# Shaping a nanobody against a Bacteroidota sigma factor sensor

The target is a sensor of ECF-type sigma factor from Bacteroidota, possibly a single domain of it.

Target sequence: MKKIFLLFGFITFATLLTEAQVTGNERIGEKIRSLEIGYLTKQLQLTPQEAEKFWPVFNQYRKETRAIMLDEKLTDQLEIDQKLLDVRKKYKKNFTAILGADRAQEVYDSEDRFKALVRKEMNRRIKARQERKNN

Starting nanobody, numbered sequentially rather than by an antibody scheme: EVQLLESGGGLVQPGGSLRLSCAASGRSLVKLDMAWFRQAPGKERELVSEITIGGRTNYADSVKGRFTISRDNSKNTLYLQMNSLKPEDTAVYYCNALFWVGWNISQYWGQGTLVTVSS

Co-folded model of the target and the binder:
Amino acid sequence: MKKIFLLFGFITFATLLTEAQVTGNERIGEKIRSLEIGYLTKQLQLTPQEAEKFWPVFNQYRKETRAIMLDEKLTDQLEIDQKLLDVRKKYKKNFTAILGADRAQEVYDSEDRFKALVRKEMNRRIKARQERKNN
Amino acid sequence: EVQLLESGGGLVQPGGSLRLSCAASGRSLVKLDMAWFRQAPGKERELVSEITIGGRTNYADSVKGRFTISRDNSKNTLYLQMNSLKPEDTAVYYCNALFWVGWNISQYWGQGTLVTVSS
Repeated sequence: MKKIFLLFGFITFATLLTEAQVTGNERIGEKIRSLEIGYLTKQLQLTPQEAEKFWPVFNQYRKETRAIMLDEKLTDQLEIDQKLLDVRKKYKKNFTAILGADRAQEVYDSEDRFKALVRKEMNRRIKARQERKNN
Repeated sequence: EVQLLESGGGLVQPGGSLRLSCAASGRSLVKLDMAWFRQAPGKERELVSEITIGGRTNYADSVKGRFTISRDNSKNTLYLQMNSLKPEDTAVYYCNALFWVGWNISQYWGQGTLVTVSS
């Protein structure tokens, strides 16, 4: 069940990314947000009540990590790693209050897995297109 | 805005070596997932090698053991060391970068550098 939903989400994601240009820049933020919301909701098994509390906190967490990544004065890898870890430590308390300790840690593990899956699918976009053509 | 400029391509004999460079500007490459792609005449662009922000590397089967991807953060430059080159490695090589921040992914490409492997 869980694997089937992940694979279906990735096929949809790969289709959305197959329009990436050979050259030039692309922003796909709204599509990525929707996919991550679905992925995290499933992975964390959020109830409606938990989701109502969780998403505002997660959005604020993401705003803080985004600010670190966009700060052009931060170019030292260890300093960046420390600042990102500090944000995660800060927000883990909030996630624990909503989800309990076990699922609070799963927030960060799921975020890391989602990012890795997205990178993998972007690198495979030509392969997914070729498989569709062969079927 | 990230800009990528490849260099180091050229003509080389089979068995030879080349080192490709990709100078990045506009953003520190410590914040980018980076890769090399190549496109041979009449073929689709294919992944050659990639390096993530965390330093994890991956290689296409056809280049494993012969190519090495690396980066020099102080020069903001990605490299591809290509050894034991074969005629089938002849292609235009492209630098690629992904910037994942918040809910957004931005993708950037260089203009390419030609590698020709022939006698």

Every structure and every effect on binding described here comes from computation, not from experiment.

## 1. V30L

What does V30L, in the binder's CDR1, do to the starting design? The modelled interface deteriorates. Valine and leucine both rest against the target's Q77, so the extra carbon finds no new partner, and the contacts leave the loss unexplained. The starting design remains the parent, the best so far on which each variant is built.

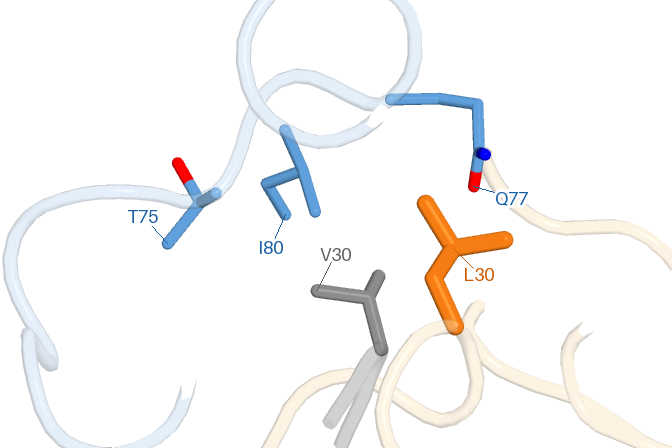
V30L beside target T75, Q77 and I80, with the old side chain gray, the new one orange and target residues blue. Dashes in these pictures mark polar contacts in a single prediction; a bond that most other predictions lack is treated as absent in the text.

## 2. V101I

How does V101I fare in CDR3? Predicted affinity is lower. Valine lies against the target's helical R66, M69 and L70, whereas isoleucine keeps only L70. The longer branch probably cannot settle into the same space, and valine stays.

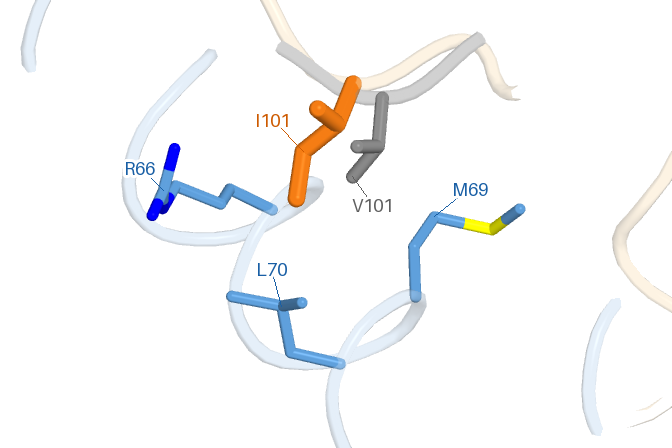
V101I with target R66, M69 and L70.

## 3. I105W

What follows from I105W, also in CDR3? The modelled interface deteriorates. Isoleucine touches the target's I32 and M122; tryptophan keeps M122 and reaches Q21 and V118, but gives up I32. Although binder W103 gains a hydrogen bond to target E36, the ring seems a poorer fit for this greasy patch, and the swap is dropped.

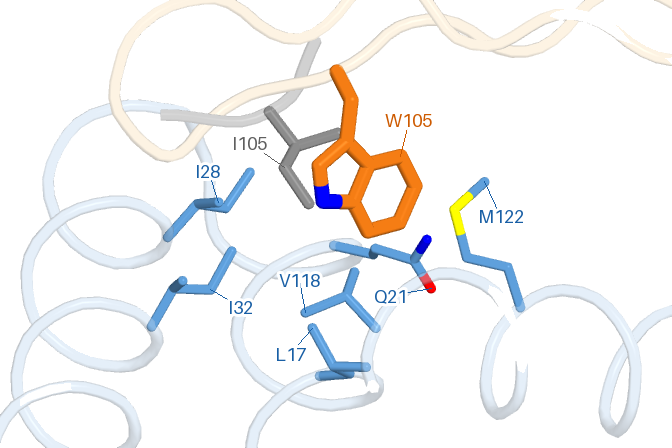
I105W among target Q21, I32, V118 and M122.

## 4. L98M and G102W

What happens when CDR3 takes L98M and G102W together? Predicted affinity is far lower, and the variant cannot be placed reliably on the target. In the parent, L98 leans on target M122 and the G102 backbone hydrogen-bonds to target R62. Replacing glycine with a bulky ring could disturb the loop, but this variant cannot separate the swaps. Neither is kept.

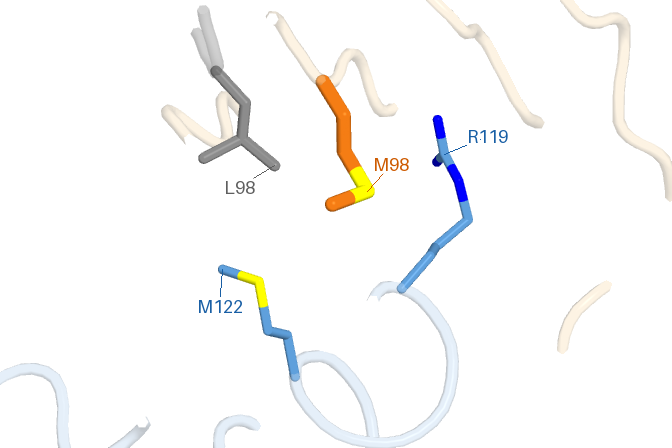
L98M near target R119 and M122.

## 5. K31R

Can arginine stand in for lysine in CDR1, as K31R? Predicted affinity is lower. Lysine hydrogen-bonds to the target backbone at M69, D71 and L74, and touches M69 and I80. Arginine loses the M69 hydrogen bond and the I80 contact, suggesting that lysine's compact charged tip suits this site better.

Elsewhere, binder D33 gains a salt bridge to target K115 and binder R45 engages target N123. These do not compensate, so lysine stays.

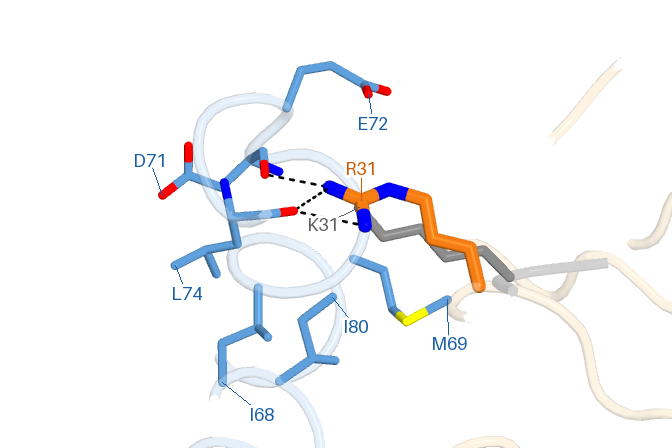
K31R with target M69, D71, L74 and I80.

## 6. L98F

What does an aromatic ring in CDR3, L98F, bring? Predicted affinity is about the same. Phenylalanine meets the target's M122 just as leucine does, so either hydrophobic shape appears to serve. The parent keeps leucine.

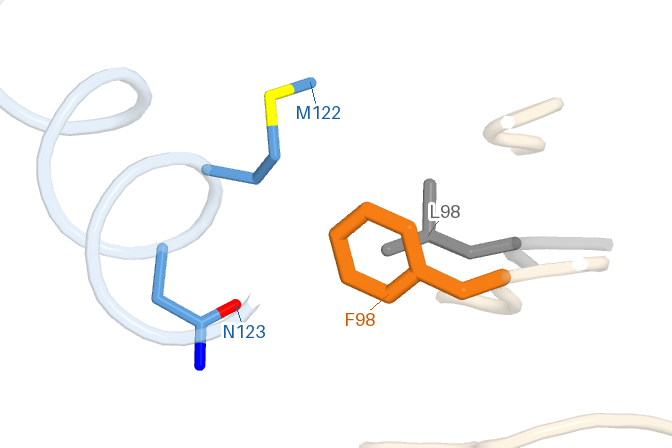
L98F beside target M122 and N123.

## 7. G54N

Does G54N, in CDR2, make a difference? The modelled interface improves. Neither glycine nor asparagine holds a lasting contact with the target, so the contacts offer no explanation, though an effect on loop shape is conceivable. This variant becomes the parent.

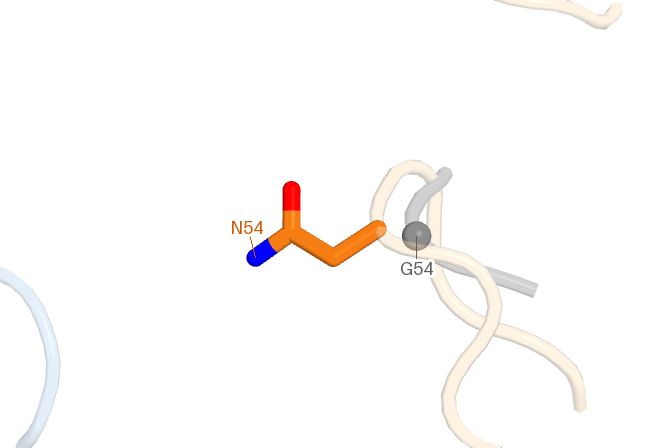
G54N, with no target residue near enough to be drawn.

## 8. V30G

What if V30G removes a CDR1 side chain altogether? The modelled interface deteriorates. Where valine sat against the target's Q77, glycine only grazes Q77 and I80, and framework E44 loses its salt bridge to target K127. Some bulk seems necessary here, so valine is retained.

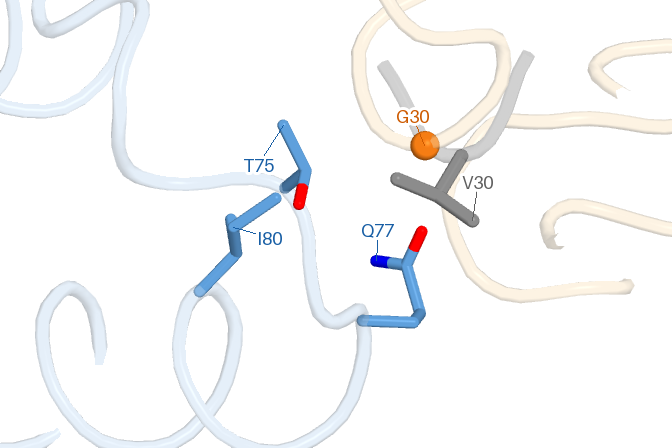
V30G near target T75, Q77 and I80.

## 9. V30I

And isoleucine at the same position, V30I? Predicted affinity is far lower. The side chain now reaches the target's T75, D76 and I80 as well as Q77, and binder I53 picks up target M69. But the binder loses K31's hydrogen bond to target L74, S28's contact with T75 and F37's with I126.

Extra contact at one position may come at its neighbours' expense. Valine, having outdone both larger and smaller residues, stays.

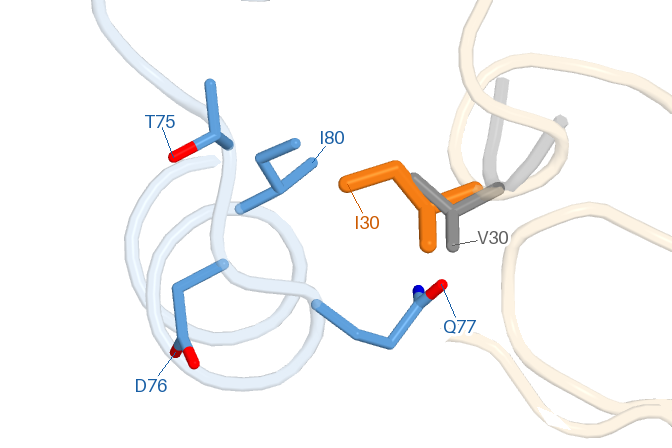
V30I against target T75, D76, Q77 and I80.

## 10. R27D

What comes of reversing a CDR1 charge with R27D? The modelled interface deteriorates sharply. Arginine forms a salt bridge with the target's E72, while aspartate, which that glutamate would tend to repel, has no stable partner.

The binder also shifts. Its S28 leaves target T75, and its D33 trades a salt bridge and packing with target R119 for a backbone hydrogen bond, while its N96 also bonds to R119. The loss may reflect this whole rearrangement, and arginine is kept.

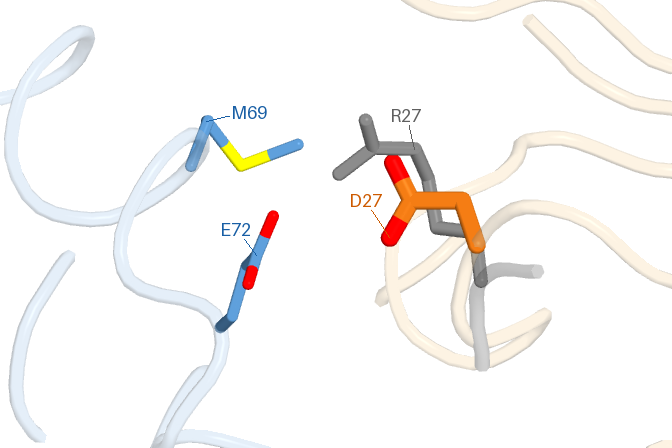
R27D with target M69 and E72.

## 11. G26S

How does CDR1 respond to G26S? The modelled interface is essentially unchanged. Neither residue engages the target consistently, which plausibly leaves room for a small polar side chain. The parent keeps glycine.

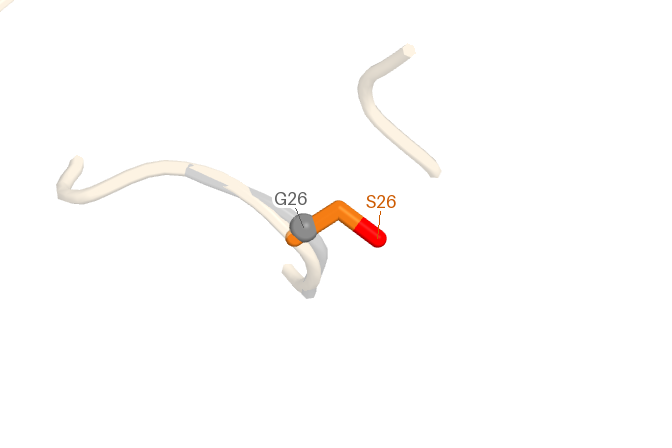
G26S, with no target residue within drawing range.

## 12. I105V

What does trimming CDR3 with I105V do? Predicted affinity is higher. Valine preserves isoleucine's contacts with the target's I32 and M122 and adds I28. Set beside the tryptophan variant, this suggests that a compact hydrophobic group fits best.

Binder N96 gains a hydrogen bond to target R119, while binder D33 lets go of R119 and binder R27 loses its bridge to target E72. Those salt bridges therefore look dispensable here. The swap is carried forward.

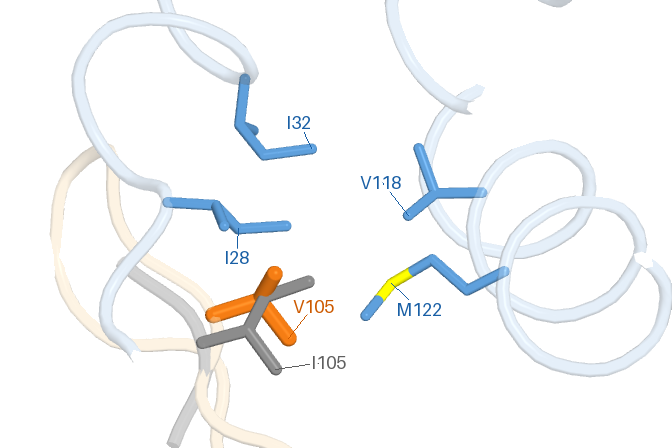
I105V among target I28, I32, V118 and M122.

## 13. G102L

How does G102L fare in CDR3? Predicted affinity is much lower. The backbone hydrogen bond to the target's R62 survives, and leucine adds contact with R62 and R66, so the contacts alone do not explain the drop. The loop may need glycine's flexibility or small size, which would also fit the earlier variant containing G102W. Glycine stays.

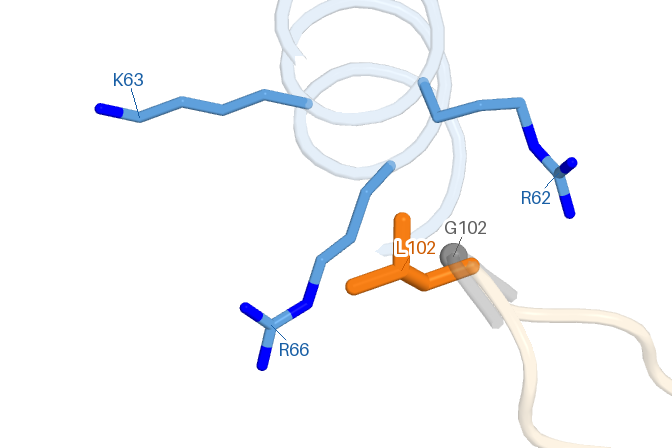
G102L beside target R62, K63 and R66.

## 14. S28T and I53M

What do S28T in CDR1 and I53M in CDR2 do together? The modelled interface improves. Threonine settles against the target's T75, which serine only brushed. Methionine keeps isoleucine's backbone hydrogen bond to target Q77 and also reaches target M69, as binder V101 now does.

An added methyl group and a flexible nonpolar chain could each tighten the fit, but neither swap is tested alone. Both enter the parent.

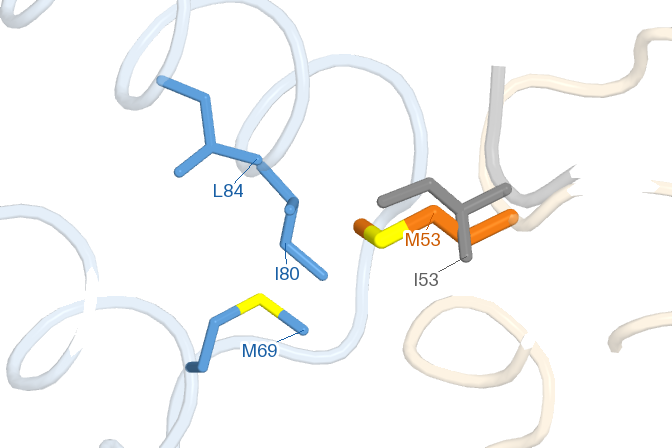
I53M with target M69, I80 and L84.

## 15. F99R

What happens when F99R puts a charge in CDR3? The modelled interface deteriorates. Phenylalanine covers the target's M69 and L70; arginine abandons them for a salt bridge with target E72. Binder R27 and R56 also gain bridges, to target E72 and D112.

Meanwhile, binder V30 moves from target Q77 to T75, V101 loses target M69, and G102 loses its hydrogen bond to target R62. The new charge pairs apparently cannot replace this close fit, so phenylalanine stays.

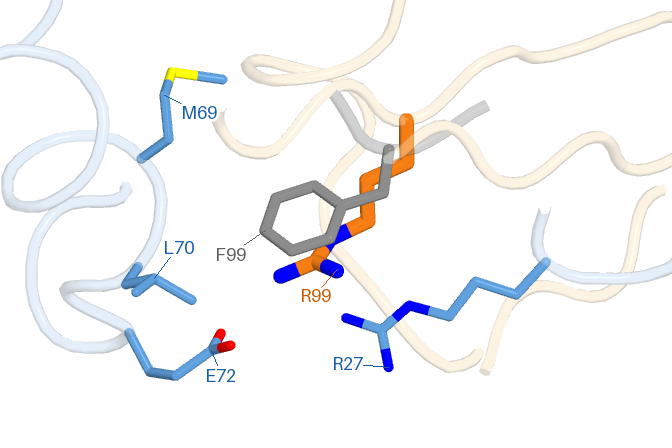
F99R near target M69, L70 and E72.

## What does this target want from a binder?

The best design carries S28T, I53M, G54N and I105V. Its predicted affinity is far higher than the starting design's, and its modelled interface is moderately confident.

Final sequence: EVQLLESGGGLVQPGGSLRLSCAASGRTLVKLDMAWFRQAPGKERELVSEITMNGRTNYADSVKGRFTISRDNSKNTLYLQMNSLKPEDTAVYYCNALFWVGWNVSQYWGQGTLVTVSS

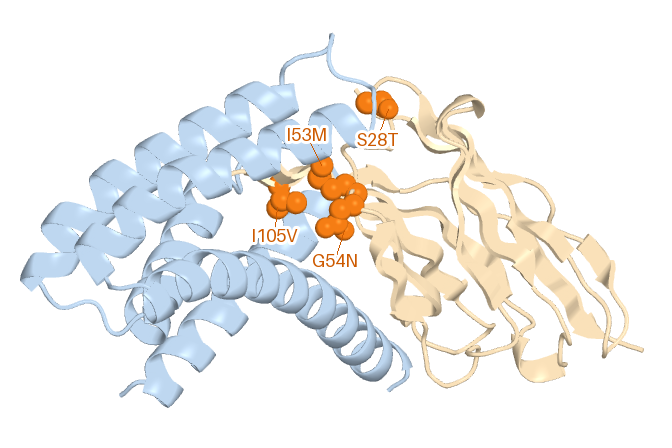
The whole final complex, with the target pale blue, the binder pale orange and the side chains that differ from the start as orange spheres.

The predictions favor well-fitted hydrophobic side chains in CDR3: F99 and V101 over the target's M69 and L70, a compact V105 against I28 and I32, and leucine or phenylalanine at 98 against M122. Binder W100 lies on target K115 and V118, and W103 on a helical surface including R33, W55 and F58, though neither tryptophan is varied.

In CDR1, they favor valine at 30 beside target Q77 and lysine at 31 for bonding to the target backbone. Binder T28 and M53 are supported as a pair, and N54 helps for reasons that remain unclear.

They disfavor enlarging binder positions 30, 101, 102 and 105, stripping the side chain from 30, placing aspartate at 27, and using arginine at 31 or 99. In these models, extra contacts and salt bridges are no guarantee of gain, especially when they displace an existing fit.